Reviewing an antibody Fv against the gliding motility lipoprotein GldH

The target is GldH, a gliding motility lipoprotein from Bacteroidales; the sequence used here may be one domain of it.

Target sequence: MKIRSKVLLLFFFGGLMCSCAKNNYEPSVQWFKFNCRNTQKSFNIDFSLRVSATYKDETLPVMLEILSPSGIRYRDTLKIPVRQQGGDGLTTVVRSGVWRDILWHYRKNVSFPLTGRWLFTIYYLEPGTKEGKIKEFKLKVQ

The binder is an antibody Fv, a heavy and a light variable domain. The prefixes H: and L: mark its residues, and a residue without a prefix belongs to the target. Numbers run sequentially along each chain as shown, not by an antibody scheme.

Starting design: VH: QVQLKQSGPGLVQPGGSLSITCTVSGFSLTDYVIHWVRQSPGKGLEWLGVIYLLGQTLYNTPFTSRLSINKDNSKSQVFFKMNSLQSNDTAIYYCAREIPGPGGYFDYWGQGTLVTVSA VL: DIQMTQSPVILSVSPGERVSFSCRASQSIYFFLHWYQQRTNGSPRLLIKYASTLESGIPSRFSGSGSGTDFTLSINSVESEDIADYYCQQSLSYPLTFGAGTKLELK

Co-folded model of the target and the binder:
């Protein structure tokens, strides 16, 4: 059964835009593009990121924005667990030197109701968070 | 040069219908989303609805029963229709463009169409 | 719905003065706040997007600040062409909503 809500799942690809790096409140840190060929196929949506081992908060607050092929925008406010490995296996945290490597299972077995290009945009909700504390932020649809 | 040009002002009888055509140039309706916003002395700027790239619409709740937005991409035209107008529907009606990608704001607006609902 | 409250209703200033416009949201909208200028008989004109990003072609005397619920638009040295109404708009959620506006006038 696919998820039916006012919030569709949802991409973009490319690195950080240069202008975004110059302004802590720019709307995106990275985009991920996903080209949906089959609306009946199920996918998992995972986040991976590297967080400084000295990052003190339990979660990283982000906004996930999903732009459908129709131009409809969906937003979801997320608190990514970045400090402790979660129960149920939803979050994996591995210490790697001065970094913690995070894998977070956001959605499982979801489908996309439209064929075409889906764009995912991540916004950091706290000012200055992305500077030096967060690296290698990736979203995978697989 | 981006432009949104609206059909001219209207005088509508109470209970009547309003139709406005927004003709766009300098961009394609397959790439940009068009919203409708009205401005009145009593309620200020009020968002009415949007038509998305593939023709889907979303209307502000008070208008869902009487608002219809359509478009013709090949003619670069968006059509706004509202039924059952009353005196408090007297306003300037705008079409406005939302930029693709990280959006949520209107970078270009039509010139506005003054609509007066007569007593 | 998210309510947007602007204050004051009218700002009266002399040319060259610094002026600030206040906009408050009824709940956090993070930085999803945009500012528009509307001159007499004109359509709204985008000034600031995402609370603080100046739109291309807008004079640098305009600036925006704030996040969460409280936002400020500033003009650091008012010019006569700045006489207009100013509106904030949130884009966090539908319906999109606007403040009631602040009128800038010269003394």
């Amino acid at each position: 059964m696919k998820i039916r809500s006012k919030v569709l799942l949802l991409f973009f690809f490319g690195g950080l835009m240069c202008s975004c790096a110059k302004n802590n409140y720019e709307p995106s840190v990275q985009w991920f593009k996903f080209n949906c060929r089959n609306t009946q196929k199920s996918f998992n949506i995972d986040f991976s990121l590297r967080v400084s081992a000295t990052y003190k908060d339990e979660t990283l607050p982000v906004m996930l924005e999903i732009l459908s092929p129709s131009g409809i925008r969906y937003r979801d406010t997320l608190k990514i667990p970045v400090r402790q490995q979660g129960g149920d296996g939803l979050t994996t945290v591995v210490r790697s030197g001065v970094w913690r490597d995070i894998l977070w299972h956001y959605r499982k077995n979801v489908s996309f109701p439209l064929t075409g290009r889906w764009l995912f945009t991540i916004y950091y909700l706290e000012p200055g968070t992305k500077e030096g504390k967060i690296k290698e932020f990736k979203l995978k649809v697989q | 040069q981006v432009q949104l040009k609206q059909s001219g002002p209207g005088l509508v009888q109470p209970g009547g219908s309003l139709s406005i055509t927004c003709t766009v140039s300098g961009f394609s309706l397959t790439d940009y989303v068009i919203h409708w916003v009205r401005q009145s002395p009593g309620k200020g700027l009020e968002w009415l609805g949007v038509i998305y790239l593939l023709g889907q619409t979303l209307y502000n709740t008070p208008f869902t029963s009487r608002l219809s937005i359509n478009k013709d991409n090949s003619k670069s035209q968006v059509f706004f229709k509202m039924n059952s107008l009353q005196s408090n529907d007297t306003a300037i009606y705008y079409c406005a463009r939302e930029i693709p990608g990280p959006g949520g704001y209107f970078d270009y607006w039509g010139q506005g169409t003054l609509v007066t609902v007569s007593a | 719905d998210i309510q947007m409250t602007q204050s004051p209703v009218i700002l009266s200033v002399s040319p060259g003065e610094r002026v600030s416009f206040s906009c408050r949201a009824s709940q956090s909208i993070y930085f999803f706040l945009h500012w528009y200028q509307q001159r007499t008989n004109g359509s709204p004109r985008l000034l600031i997007k995402y609370a603080s990003t100046l739109e291309s072609g807008i004079p640098s005397r305009f600036s925006g600040s704030g996040s969460g619920t409280d936002f400020t638009l500033s003009i650091n040295s008012v010019e006569s062409e700045d006489i207009a109404d100013y509106y904030c708009q949130q884009s966090l959620s539908y319906p999109l909503t606007f403040g009631a506006g602040t009128k800038l006038e010269l003394k």

The structures here are computed models, and whether a change helps, hurts or leaves binding alone is likewise a computed verdict, not a measurement.

The starting design sits on a strand-rich face of the target that mixes arginines (R73, R75) with greasy and aromatic side chains (W31, M63, Y123). In CDR-H2, H:Y52 packs on G71 and I72, H:L53 packs on S70 and G71 and pairs backbone to backbone with S70, and H:L54 also covers S70. In CDR-H3, H:E98 forms a salt bridge with R73, the backbones of H:I99 and H:G101 hydrogen-bond to the same arginine, and H:P102 rests on W31. On the light chain, CDR-L1 places three aromatics, L:Y30, L:F31 and L:F32, over M63, P27, R75, Y123 and L125. L:T53 hydrogen-bonds to E26, and the backbone of L:S91 reaches R75.

The first mutant carries H:G101S, in the middle of CDR-H3, and is a better predicted binder than the starting design, so it becomes the current lead. The glycine's backbone hydrogen bond to R73 is replaced by loose contact of the serine with L67 and L119. Next door, H:P100 now packs on L67 and bonds to R73 through its backbone, while the bond from H:I99 is lost. Serine may restrain the loop more than glycine does, but the contacts alone don't settle why the ranking rises.

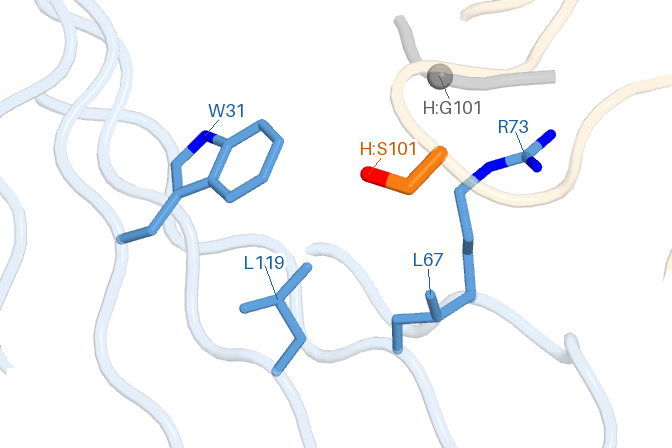
H:G101S near target residues W31, L67, R73 and L119; in this and the later close-ups the old side chain is gray, the new one orange and the target's residues blue. Dashes in these pictures mark polar contacts in a single prediction; the text follows the consensus of the predictions, so the two can differ.

The next mutant combines L:F31Y in CDR-L1 with L:L92F in CDR-L3, and it ranks worse; the current lead stays. L:F31 packs on Y25, P27, Y123 and L125. The tyrosine keeps P27 and L125, adds P127 and hydrogen-bonds to the backbone of Y124. L:F92 packs on M63, where the leucine only grazes it, and its backbone bonds to R75. The pose shifts, however, and L:Y30 loses M63 while L:F32 loses R75. The new contacts may not repay those losses, and the pair can't be separated here.

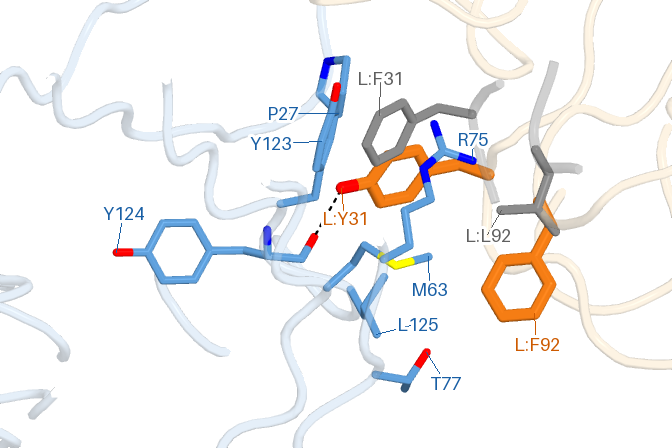
L:F31Y and L:L92F near target residues P27, M63, R75, T77, Y123, Y124 and L125.

L:Y30R, in CDR-L1, and L:L92W, in CDR-L3, come together in the following mutant, whose predicted binding is greatly reduced. The current lead is kept. L:Y30 packs on M63 and L125, and L:L92 sits lightly against M63 and R75. With both changes the model settles on no reliable pose, so the new side chains have no contacts worth reading. An arginine is probably a poor substitute for an aromatic ring on such a greasy patch, though the share of each change is unknown.

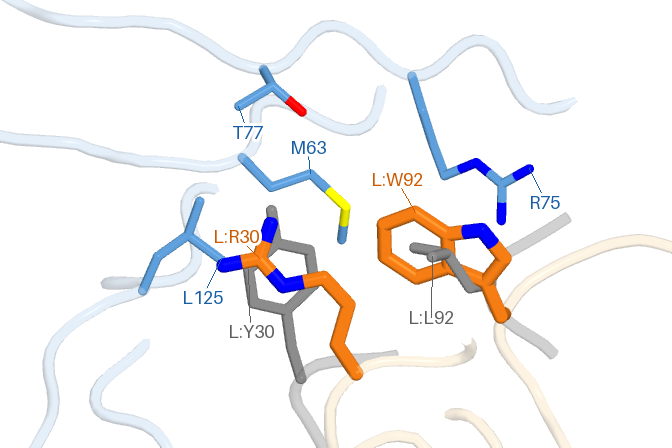
L:Y30R and L:L92W near target residues M63, R75, T77 and L125.

A mutant with H:P102T in CDR-H3 and L:F32L in CDR-L1 is a poorer predicted binder, and the current lead stands. H:P102 lies loosely against E65, R73, R75 and Y123; the threonine packs on M17 instead, in a shifted pose. L:F32 and its leucine replacement both pack on M63 and R75. The light-chain contacts look alike on paper, so the displaced heavy-chain loop may matter more, but neither change is tested alone here.

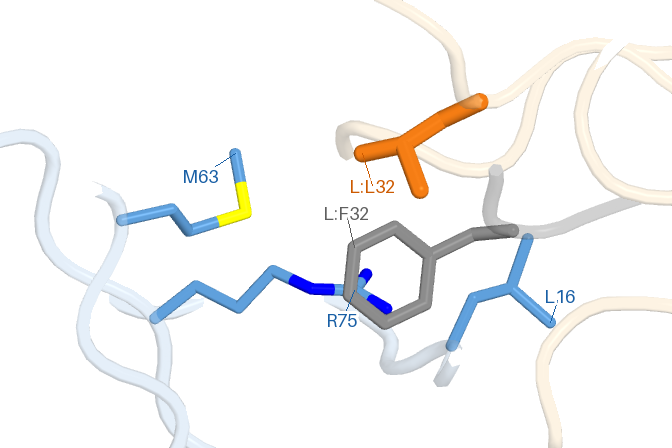
L:F32L near target residues L16, M63 and R75.

L:F31Y now appears by itself, and predicted binding is again reduced; the lead doesn't change. The tyrosine keeps all four of phenylalanine's packing partners, Y25, P27, Y123 and L125, and adds Y124, including a hydrogen bond to its backbone. Yet the pose moves, and L:Y30 lets go of M63 while L:F32 lets go of R75. The added hydroxyl possibly disturbs the neighboring aromatics, since the residue's own contacts give no reason for a loss.

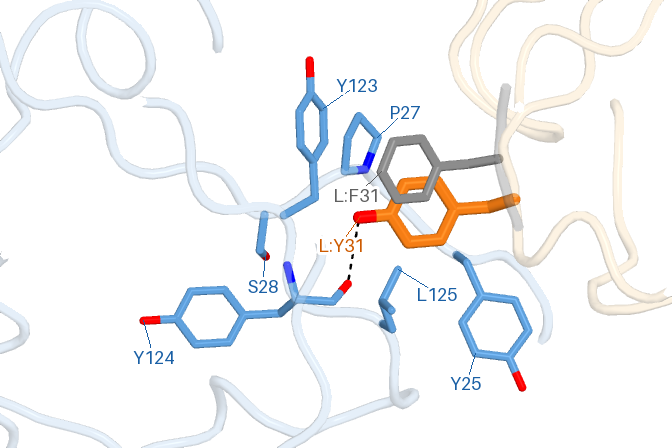
L:F31Y near target residues Y25, P27, S28, Y123, Y124 and L125.

Next comes H:Y52L in CDR-H2, which ranks worse and is not carried forward. Tyrosine and leucine both pack on G71 and I72, but with leucine the neighboring H:L53 no longer packs on S70. A likely reason is that leucine lacks the broad aromatic ring that tyrosine lays over this stretch.

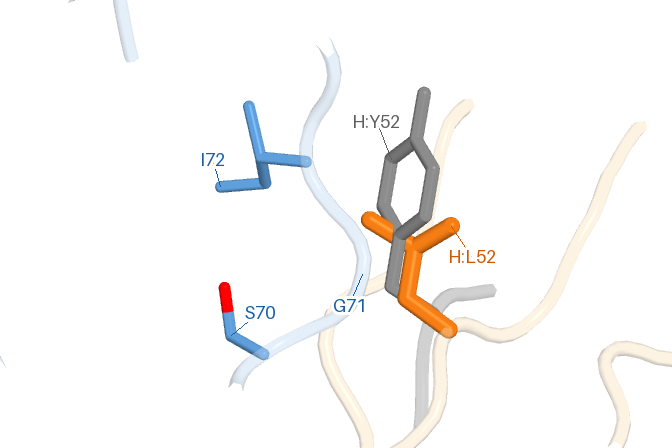
H:Y52L near target residues S70, G71 and I72.

The mutant with H:P100S and H:G103E, both in CDR-H3, is a far poorer predicted binder, so the current lead remains. H:P100 packs on L67 and bonds to R73 through its backbone, and H:G103 lies close to R73 without firm contact. No dependable pose emerges with the two changes. A glutamate's charge would in principle suit R73, so charge doesn't explain the fall; loop shape might, but the contacts can't show it.

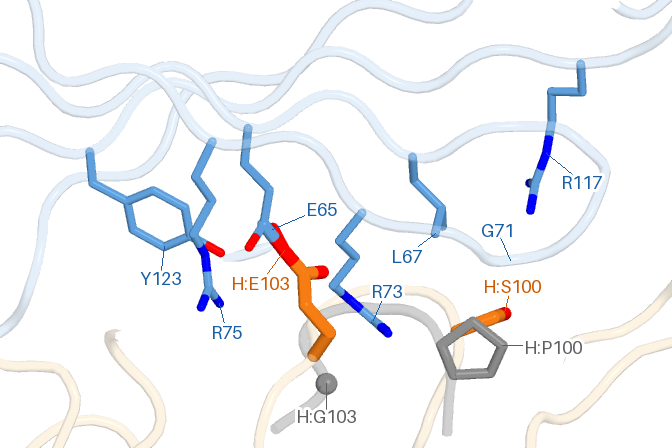
H:P100S and H:G103E near target residues E65, L67, G71, R73, R75, R117 and Y123.

L:Y50L in CDR-L2 and L:S91D in CDR-L3 are made together, and this mutant ranks better, becoming the current lead. At position 50, loose contact with Y25, R75 and Y123 gives way to loose contact with P27. At position 91, the backbone bond to R75 is kept and the aspartate adds a salt bridge to the same arginine. L:F32 gains Y123, while H:P100 loses L67 and R73. The new pairing of opposite charges is the plausible source of the gain, though L:Y50L can't be ruled out as a contributor.

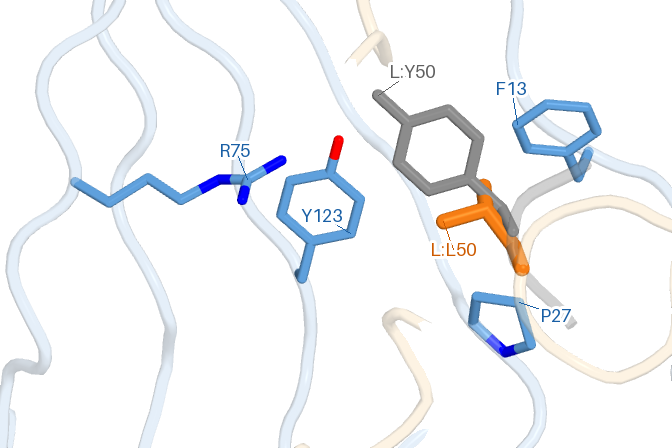
L:Y50L near target residues F13, P27, R75 and Y123.

Another CDR-H3 glycine is altered in H:G104E, and predicted binding is improved; this mutant is now the current lead. The glycine only brushes R73. The glutamate packs on R73 and forms a salt bridge with R4, and the pose shifts so that H:V33 packs on G71 and H:P102 on V29. A negative side chain between two arginines is a reasonable explanation.

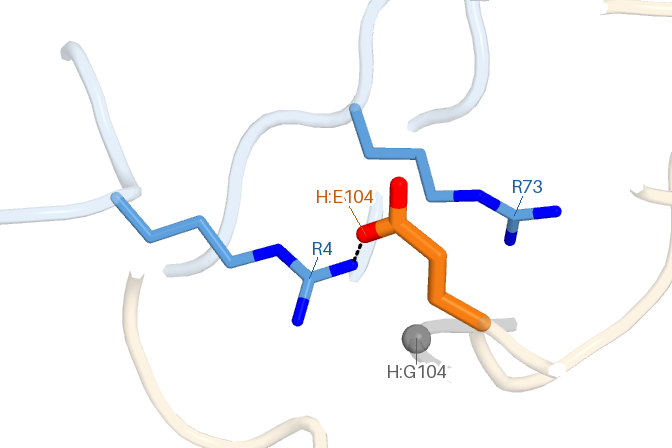
H:G104E near target residues R4 and R73.

H:Y52L is tried again, on this newer background, and is once more a poorer predicted binder. The current lead stays. Tyrosine packs on G71 and I72, while leucine holds only I72, and H:V33 loses G71 too. The smaller, non-aromatic side chain probably covers this strand less well.

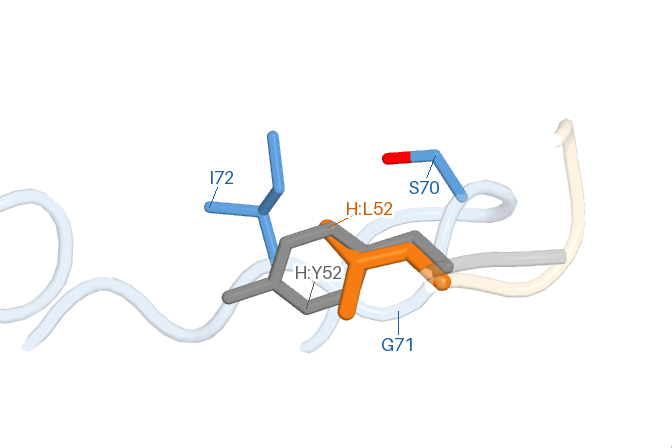
H:Y52L on the newer background, near target residues S70, G71 and I72.

With H:E98Q, in CDR-H3, the mutant ranks worse and the lead is unchanged. Glutamate forms a salt bridge with R73; glutamine, similar in size but uncharged, merely sits near it. The pose shifts, and H:I99 loses its backbone bond to R73, H:V33 its packing on G71 and H:P102 its packing on V29. Loss of the negative charge is the likely cause.

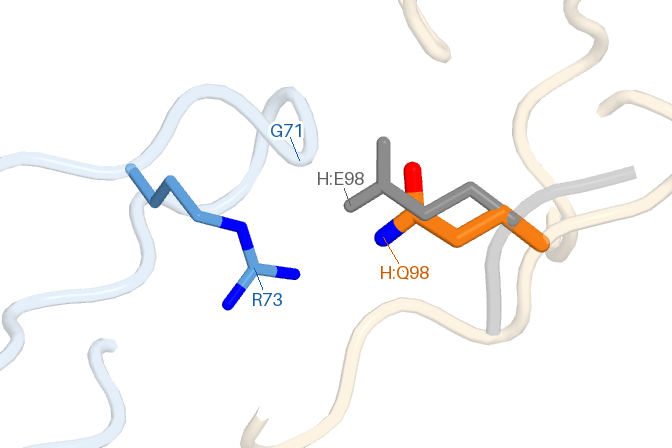
H:E98Q near target residues G71 and R73.

Predicted binding is essentially unchanged by H:S101D in CDR-H3, so the current lead is kept. Serine and aspartate make the same backbone hydrogen bond to R73, and the aspartate forms no salt bridge. Its charge apparently finds no partner from this position.

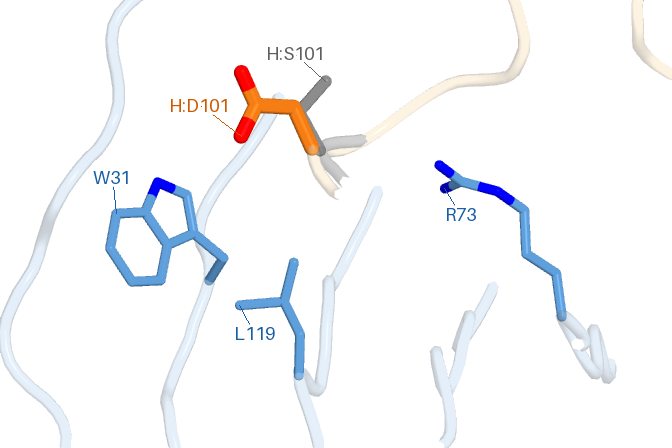
H:S101D near target residues W31, R73 and L119.

The next mutant pairs H:L54Y in CDR-H2 with L:D91K in CDR-L3, and it is a poorer predicted binder; the lead holds. H:L54 packs on S70 and L114, and the tyrosine adds P69. L:D91 has salt bridges and backbone bonds to both R4 and R75. The lysine trades these for a salt bridge with E65 and lies close to R75, a like charge. H:V33 and H:P102 also lose packing. Repulsion at R75 is the likelier culprit, although the tyrosine isn't tested separately.

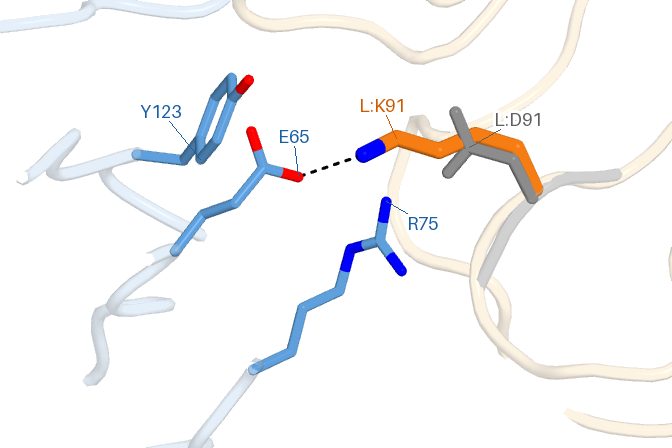
L:D91K near target residues E65, R75 and Y123, with the old binder laid onto the new pose.

H:P102R, in CDR-H3, ranks worse, and the current lead stays in place. The proline packs on V29, W31, T121 and Y123; the arginine keeps only T121. The pose shifts, costing H:V33 and H:L53 their packing on G71, though H:E104 gains a salt bridge with R73. A long, charged side chain probably fits this largely greasy patch poorly.

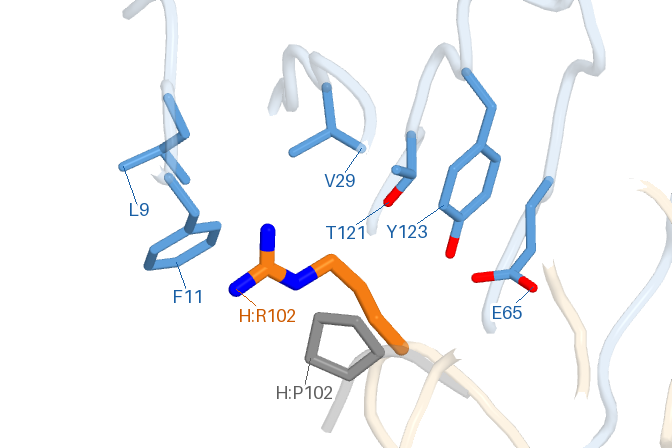
H:P102R near target residues L9, F11, V29, E65, T121 and Y123, with the old binder laid onto the new pose.

Two CDR-L3 changes, L:D91S and L:Y94F, come next, and predicted binding is reduced, leaving the lead as it is. The serine keeps a backbone bond to R75 but loses both salt bridges. L:Y94 packs on R4, and the phenylalanine finds no lasting target contact. Losing the aspartate's charge beside two arginines probably hurts, but the part played by L:Y94F stays open.

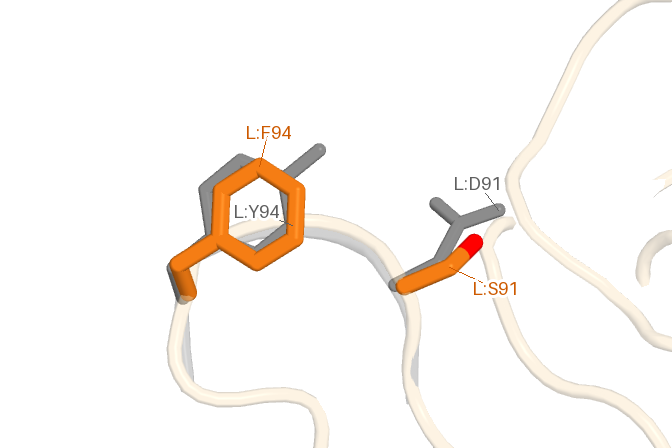
L:D91S and L:Y94F, with the old binder laid onto the new pose and no target residue close enough to be drawn.

The last mutant, L:L92I in CDR-L3, is neither better nor worse as a predicted binder, and the lead is retained. Leucine lies loosely near R4, M63 and R75, and isoleucine near M63 and R75. Two greasy side chains of the same size in a loose spot would be expected to behave alike.

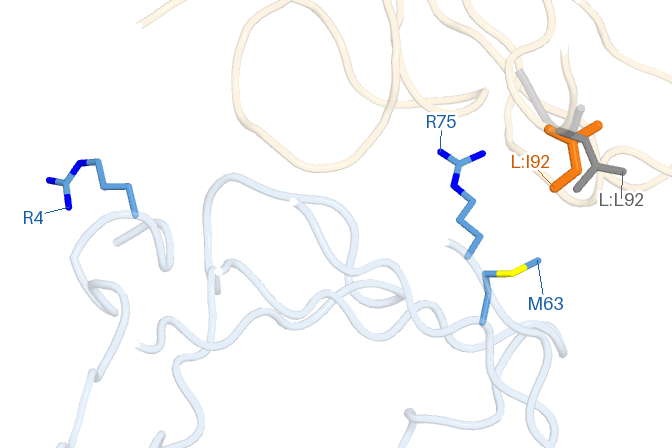
L:L92I near target residues R4, M63 and R75.

The best design is therefore the one completed by H:G104E, which also carries H:G101S, L:Y50L and L:S91D. It ranks far better than the starting design, and its modelled interface is confident.

Final design: VH: QVQLKQSGPGLVQPGGSLSITCTVSGFSLTDYVIHWVRQSPGKGLEWLGVIYLLGQTLYNTPFTSRLSINKDNSKSQVFFKMNSLQSNDTAIYYCAREIPSPGEYFDYWGQGTLVTVSA VL: DIQMTQSPVILSVSPGERVSFSCRASQSIYFFLHWYQQRTNGSPRLLIKLASTLESGIPSRFSGSGSGTDFTLSINSVESEDIADYYCQQDLSYPLTFGAGTKLELK

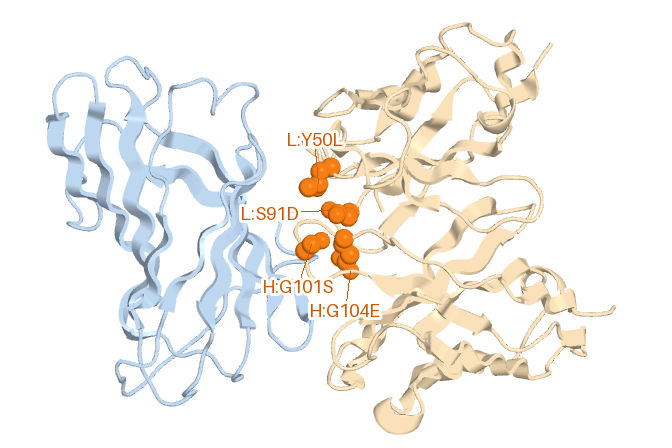
The whole final complex, with the target pale blue, the binder pale orange and the side chains that differ from the start as orange spheres.

The predictions favor a binder that answers this target's arginines with negative charge and its greasy strands with compact or aromatic side chains. R73 wants the glutamate at H:98, and R4 and R73 suit the one at H:104. An aspartate at L:91 appears to serve R4 and R75, though every change there came with another. Placement matters as much as charge: an aspartate at H:101 brings no gain. H:52 favors tyrosine over leucine on G71 and I72, and L:31 favors phenylalanine over tyrosine. H:102 favors proline, which packs among V29, W31, T121 and Y123; arginine does worse there, and threonine did so alongside another change. L:Y30 and L:F32 cover M63 and are best left aromatic, with less certainty, because neither is changed alone. L:92 accepts leucine or isoleucine, while the larger aromatics there appear only in poorer pairs. What to avoid, then, is positive charge facing R4 and R75 or set into the greasy patches, loss of the acids that meet the arginines, and, more tentatively, changes at H:P100 and H:G103, which together leave no reliable pose.